Student: The target is a serine/threonine protein kinase from Mycobacteriales, possibly just one domain of it, and the binder is an antibody Fv.

Target: MPSPSAVPPPPDTDHHIPADADRQGFLSYPGARCNYTNPAVVIARTADSALVICETGVGRFYYRGVGLQNGLSVEIDDPVQSGASFIATNNGVQYSVSPRALLITQGSSVLSNEPMLEYWSG

Starting design: VH: QVQLVQSGAEVKKPGSSVKVSCKASGGSLSRYAISWVRQAPGQGLEWMGGINLRFDITNYAQKFQGRVTITADESTSTAYMELSSLRSEDTAVYYCARMLESDDKIHSPIDVWGQGTLVTVSS VL: AIRMTQSPSSVSASVGDRVTITCRASQGIKNDVAWYQQKPGRAPKLLISTASTLQSGVPSRFSGGGSGRGFTLTISSLQLEDFATYYCQQIQNSTPTFGQGTKVEIK

Folding the sequences together gives this model.
Amino acid sequence: MPSPSAVPPPPDTDHHIPADADRQGFLSYPGARCNYTNPAVVIARTADSALVICETGVGRFYYRGVGLQNGLSVEIDDPVQSGASFIATNNGVQYSVSPRALLITQGSSVLSNEPMLEYWSG
Amino acid sequence: QVQLVQSGAEVKKPGSSVKVSCKASGGSLSRYAISWVRQAPGQGLEWMGGINLRFDITNYAQKFQGRVTITADESTSTAYMELSSLRSEDTAVYYCARMLESDDKIHSPIDVWGQGTLVTVSS
Amino acid sequence: AIRMTQSPSSVSASVGDRVTITCRASQGIKNDVAWYQQKPGRAPKLLISTASTLQSGVPSRFSGGGSGRGFTLTISSLQLEDFATYYCQQIQNSTPTFGQGTKVEIK
């Protein structure tokens, strides 16, 4: 089955938070929501994952992500920002978040390369 | 140095609303989160909701969703909690509390509490 | 919502006793727990943040421990001023719930 029509976003909608999210992340995925009152600075979804990059009251970042098939979640402190990307590392596994993809690697091995279906940054 | 001073005790009838104020002295609210916590007589602490003024984010406990509204006025350094459709079970001391600004990336626990406001709901 | 269950509900103890209060979370919350002391007619006072970090001005006889789902508050040698009610609070998510409290009473 083909996807619904690939209509480019309207010119005036490039700052919208995904319809199923708020300023703290996805409403239906607790593992892809920020803690406490921390706002999300990135809200993103792939076919297999939902994730947020969150900012604390003191300006530090953390990553929260959940696998949509298995429900497993991870929270990773202090991702390194590089341009438009954030790189969060947990026990040797890197979660590289960019507007184009969620890339999960361990050393030189690519564990997952997931194109973004939705990406918002604040 | 920072103190949270709450409005005075109130007696209310069932079905009415109450609005409790919480004024910060010796500091500004603009960089803090304010929580509202209540305690019925002889009972434990119950978190009701909170507001983060820096990011304009408000969260409510599910039990109070639809009945509680938390707001703040930065120009007067005052936070407000309004609880509507009051019942006798809403008789409690209502506290406001400020989060400590912290190096902790995840949370700042409550570090300054107001003196409490007794709200009595009786017919 | 994350439930926090304290035990015991109350404890009778004497000055000098070691008192341990436990708090269990309904899911893993890392070390995102705070502990408060409350005396009658007064607002609560923060004792411990992030499971084990003692707040400034809190006597060293208080200590906190645990991670994941199970947490403890310990008073190594109970003093007269320690007779109070103690609460844990999970401080991980956007609805930071309290435990139901543990009353520490004089025996």

Where is the site?

Tutor: It spans loops bearing Arg23, Gln24 and Asn35 to Pro39, and strands bearing Arg60, Tyr62, Arg64 and Glu75. Target residues have no prefix; H: and L: mark the antibody's heavy and light chains, each numbered sequentially. All structures and binding effects here come from computation, not measurement.

Student: Up, down or flat: binding with glutamine in place of H:Ile57?

Tutor: Far down, by prediction. This CDR-H2 isoleucine rests against Arg23, Gln24 and Pro39, and the variant has no reliable pose. A polar amide probably suits that patch less than a hydrocarbon does.

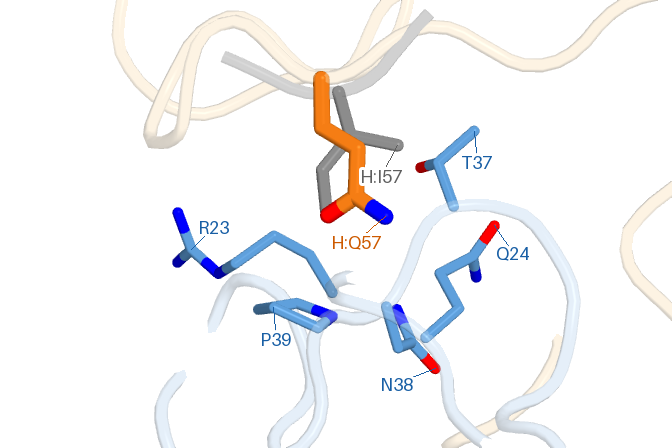
Glutamine in place of H:Ile57 near Arg23, Gln24 and Pro39, with the old side chain gray, the new one orange and target residues blue. The close-ups each come from a single predicted structure, whose polar contacts are dashed; the description keeps to bonds found in a majority of the models.

Student: Is binding diminished with threonine in place of H:Asp103?

Tutor: Yes, predicted binding is diminished. This CDR-H3 aspartate hydrogen-bonds to Arg60 through its backbone. Threonine has the same backbone atoms, yet the complex becomes uncertain, so charge or loop shape may matter.

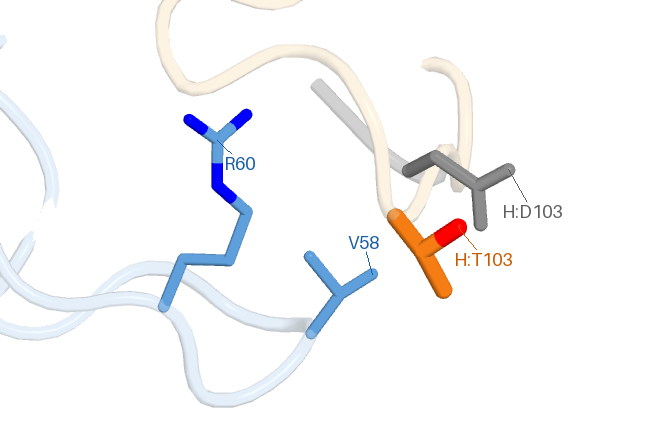
Threonine in place of H:Asp103, with Val58 and Arg60.

Student: Suppose we had proline in place of H:Glu101 and serine in place of H:Asp103. A poorer binder?

Tutor: Yes, a poorer one is expected. The glutamate only grazes Gly57 and Val58, while the aspartate bonds to Arg60. No dependable pose emerges, and the pair removes two negative charges and restricts the backbone, so the cause is unclear.

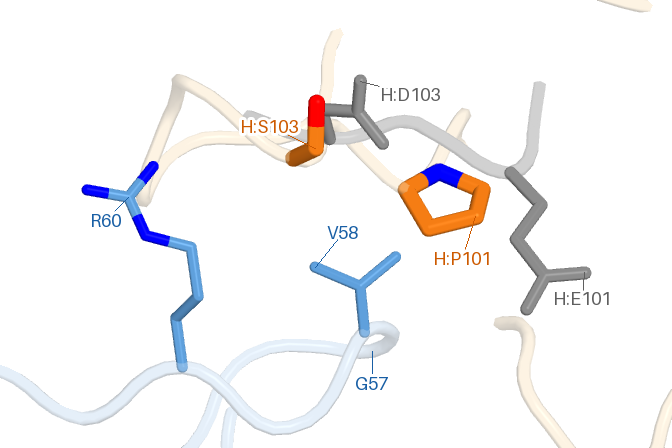
Proline in place of H:Glu101 and serine in place of H:Asp103, with Gly57, Val58 and Arg60.

Student: Before I order isoleucine in place of H:His107, does it hurt binding?

Tutor: No, it is predicted to be essentially neutral. The CDR-H3 histidine lies against Asn35 and Tyr36, whereas isoleucine makes no lasting contact. That packing seems dispensable here, but the starting design remains the current lead.

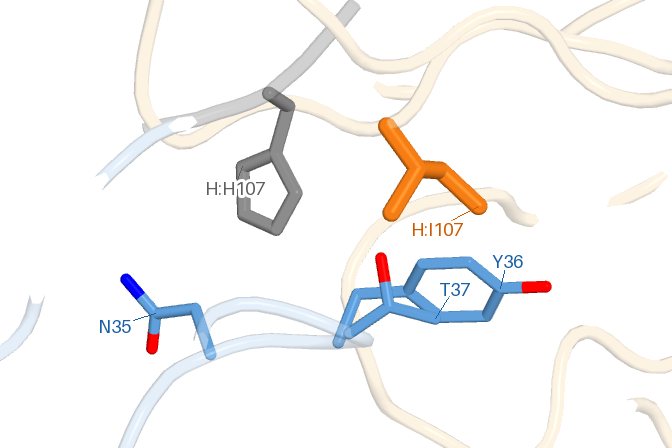
Isoleucine in place of H:His107, with Asn35, Tyr36 and Thr37.

Student: Is methionine in place of H:Phe55 favourable?

Tutor: No, unfavourable in the prediction. The CDR-H2 phenylalanine sits on Pro39, and with methionine the pose is uncertain. Aromatic rings stack well on proline, which a flexible chain may not imitate.

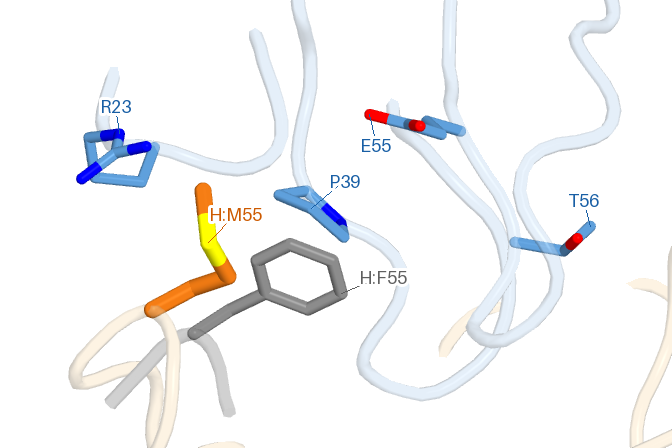
Methionine in place of H:Phe55, with Arg23, Pro39, Glu55 and Thr56.

Student: Does valine in place of L:Ser94 make the binder less effective?

Tutor: Yes, less effective as modelled. This CDR-L3 serine just brushes Gln24, Asn35 and Tyr36, and valine yields no trustworthy pose. Losing the hydroxyl may matter, though such faint contacts explain little.

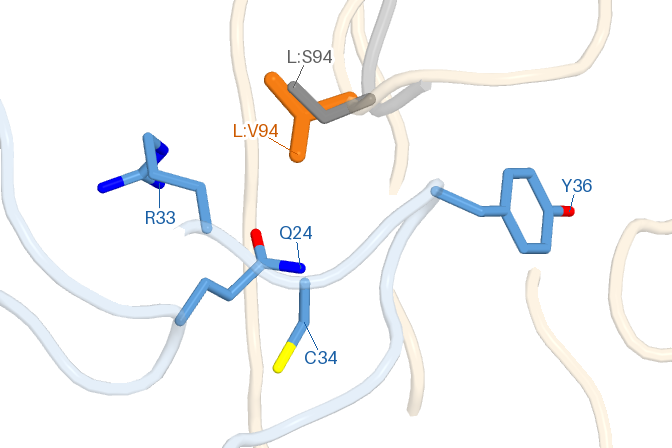
Valine in place of L:Ser94, with Gln24, Arg33, Cys34 and Tyr36.

Student: Serine in place of H:Phe55: up, down or flat?

Tutor: Predicted binding goes down, without a settled pose. Serine is probably too small to cover Pro39. With both a small polar and a long hydrophobic replacement losing ground, the ring itself looks useful.

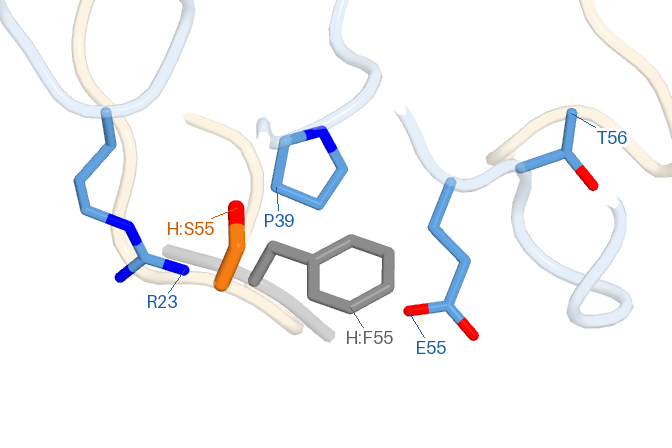
Serine in place of H:Phe55, with Arg23, Pro39, Glu55 and Thr56.

Student: Is binding diminished with glutamate in place of H:Asp103 and isoleucine in place of H:His107?

Tutor: No, computed binding is about the same, so the current lead stays. Glutamate keeps the charge but only skims Arg60, and isoleucine touches Tyr36 without Asn35. Tyr36 gains a hydrogen bond from H:Ser35 and loses its backbone bond with L:Gln92, perhaps an even trade.

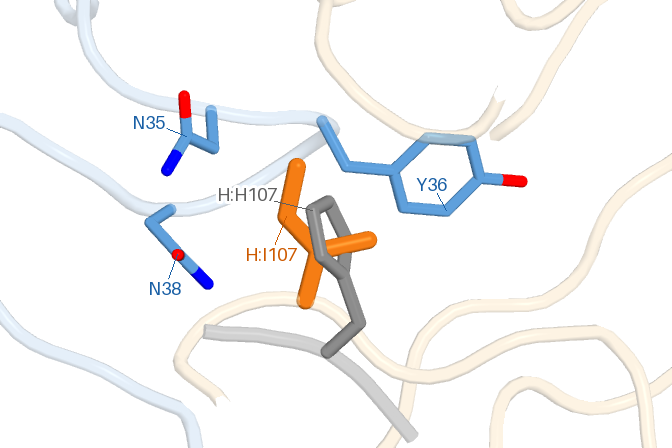
Isoleucine in place of H:His107, with Asn35, Tyr36 and Asn38.

Student: Suppose we had methionine in place of H:Phe55 and leucine in place of H:Ile57. Would it bind more poorly?

Tutor: Yes, more poorly by prediction. Both original residues lean on Pro39, and the variant cannot be placed confidently. Methionine alone is already unfavourable, so this says little about leucine.

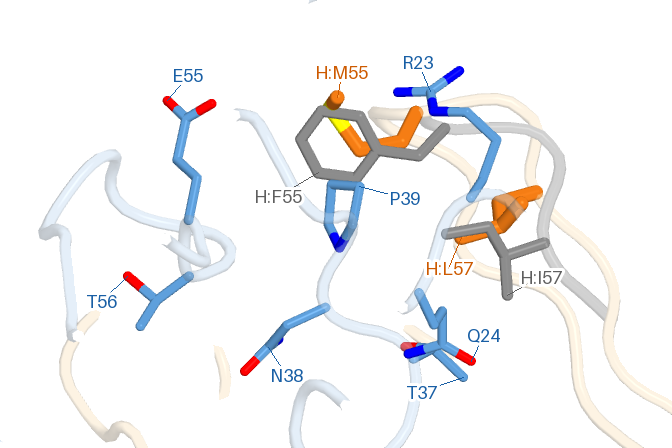
Methionine in place of H:Phe55 and leucine in place of H:Ile57, with Arg23, Gln24, Pro39 and Glu55.

Student: Before I order tyrosine in place of L:Gln92 and threonine in place of L:Ser94, do they hurt?

Tutor: No, they are predicted to help, and this candidate becomes the current lead. Position 92 trades its backbone bond with Tyr36 for bonds to Asn35 and Arg64, and the tyrosine lies against Arg64, as aromatic rings often do with arginine. Threonine packs against Gln24 and Tyr36 while keeping the hydroxyl that valine lacks. H:Ser35 and H:Trp47 also engage Tyr36, and H:Phe55 reaches Glu55. Neither replacement can take sole credit.

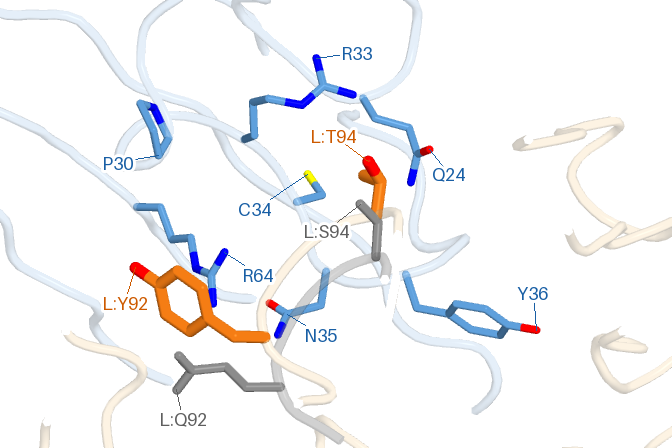
Tyrosine in place of L:Gln92 and threonine in place of L:Ser94, with Gln24, Asn35, Tyr36 and Arg64.

Student: Is it favourable to have asparagine in place of H:Gly50 and glycine in place of H:Asp103?

Tutor: No, the prediction is unfavourable. Position 50 in CDR-H2 goes from grazing Tyr36 to packing against Thr37, while 103 only brushes Val58 before and after. However, H:Trp47 leaves Tyr36, H:Phe55 leaves Glu55, and H:Arg54 loses its bond to Gly57's backbone. Added bulk or a looser CDR-H3 could be responsible.

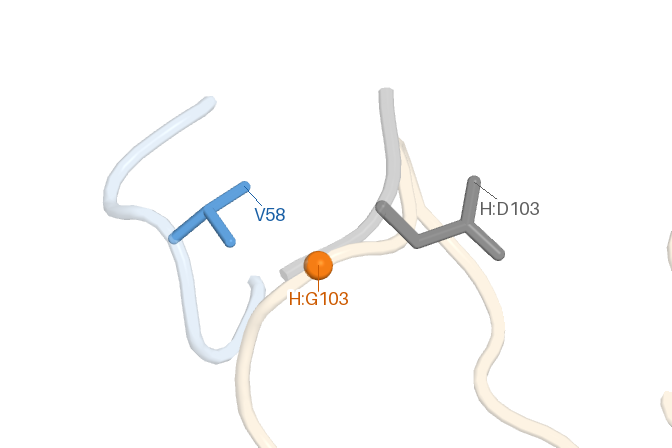
Glycine in place of H:Asp103, with Val58.

Student: Do glutamate in place of H:Asp56 and isoleucine in place of L:Tyr92 make the binder less effective?

Tutor: Yes, far less effective as computed. The CDR-H2 aspartate's backbone bonds to Arg23, and the tyrosine engages Asn35 and Arg64; the variant has no convincing pose. Losing the ring beside Arg64 is a plausible cause, but the glutamate may contribute.

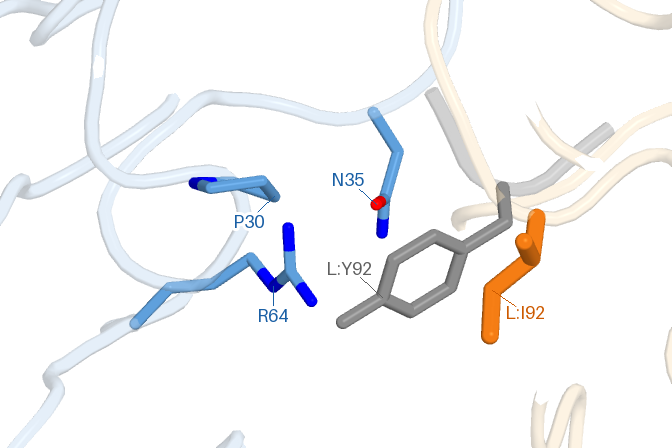
Isoleucine in place of L:Tyr92, with Pro30, Asn35 and Arg64.

Student: Up, down or flat with proline in place of H:Ile106?

Tutor: Up, by prediction, making this the current lead. Proline gives up isoleucine's contact with Thr56 but keeps Arg60, Tyr62 and Asp77. H:Glu101 now meets Val58, and L:Lys30 hydrogen-bonds to Ser73. The ring may hold CDR-H3 in a shape that fits the strands.

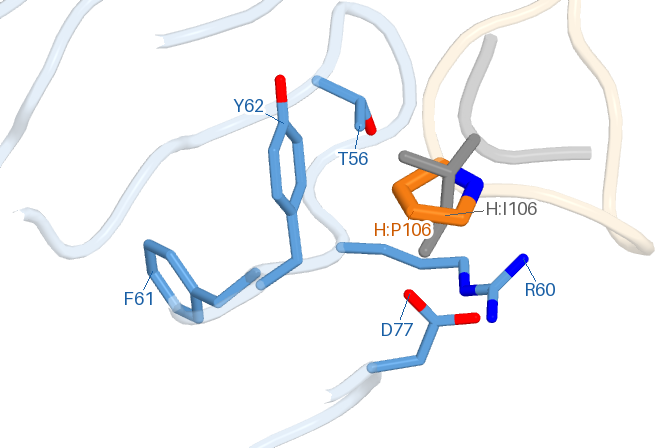
Proline in place of H:Ile106, with Thr56, Arg60, Phe61, Tyr62 and Asp77.

Student: Is binding diminished with isoleucine in place of H:His107 and asparagine in place of L:Asp32?

Tutor: Yes, predicted binding is greatly diminished, with no reliable pose. In the current lead, the histidine bonds to Asn35 and Glu75 and touches Tyr62. The CDR-L1 aspartate bonds to Asn35 and forms a salt bridge with Arg64, despite lying near the like-charged Glu75. Neutral asparagine cannot form that bridge, which makes it a suspect, though both positions change.

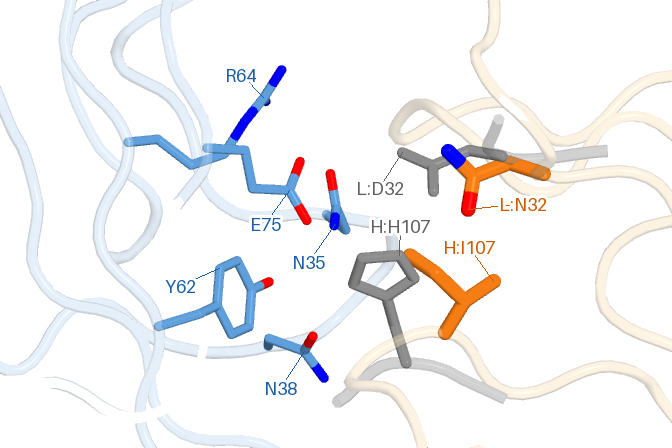
Isoleucine in place of H:His107 and asparagine in place of L:Asp32, with Asn35, Tyr62, Arg64 and Glu75.

Student: Suppose we had leucine in place of H:Ile57 and isoleucine in place of H:His107. A poorer binder?

Tutor: No, a far better one is predicted, and it becomes the current lead. Leucine keeps Gln24, Thr37 and Pro39 and adds Arg23. At 107, isoleucine gives up the hydrogen bonds and packs against Tyr62 and Glu75. H:Arg54 settles against Gly57, H:Pro106 reaches Phe61 and H:Asp104's backbone bonds to Arg60, although Tyr36 loses H:Ala33, H:Ser35 and H:Trp47. Better hydrophobic fit may explain the gain, but the credit cannot be divided. Isoleucine's presence here does point toward asparagine as the previous candidate's problem.

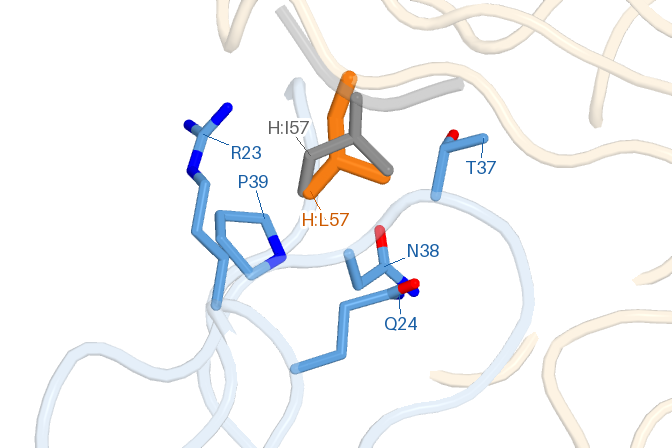
Leucine in place of H:Ile57, with Arg23, Gln24, Thr37 and Pro39.

Student: Which design is best overall?

Tutor: That one, with a confidently modelled interface and far better predicted binding than the start. It carries H:Leu57, H:Pro106, H:Ile107, L:Tyr92 and L:Thr94.

Final design: VH: QVQLVQSGAEVKKPGSSVKVSCKASGGSLSRYAISWVRQAPGQGLEWMGGINLRFDLTNYAQKFQGRVTITADESTSTAYMELSSLRSEDTAVYYCARMLESDDKPISPIDVWGQGTLVTVSS VL: AIRMTQSPSSVSASVGDRVTITCRASQGIKNDVAWYQQKPGRAPKLLISTASTLQSGVPSRFSGGGSGRGFTLTISSLQLEDFATYYCQQIYNTTPTFGQGTKVEIK

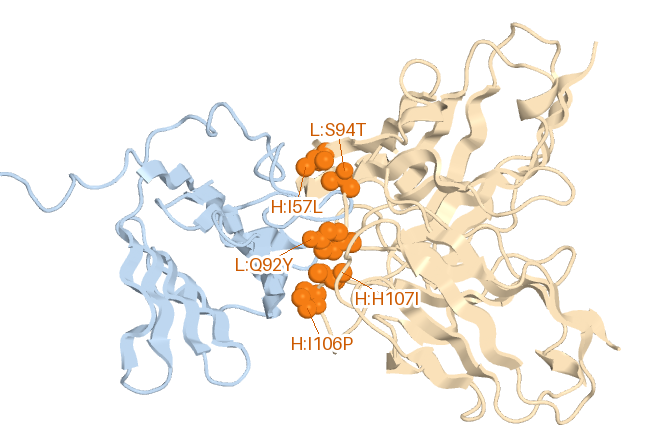
The whole final complex, target pale blue and binder pale orange, with side chains that differ from the start as orange spheres.

Student: So what does this target want from a binder?

Tutor: The predictions favor an aromatic ring at H:55 and an aliphatic side chain at H:57 around Pro39, with proline at H:106 and isoleucine tolerated at H:107 against Tyr62. At Arg64 they favor tyrosine at L:92 and a negative charge at L:32, and beside Gln24, a small hydroxyl-bearing residue at L:94. Tyr36 stays held by H:Met99 and CDR-L3, Arg60 by the backbone of H:102 to H:104, and Glu55 and Asp77 by the positive H:Arg54 and H:Lys105.

They disfavor a polar amide at H:57, losing the ring at H:55, valine at L:94 and removing the acid at H:103. Asparagine at H:50 or L:32, glutamate at H:56, proline at H:101 and isoleucine at L:92 are also suspect, though each appears only in a pair.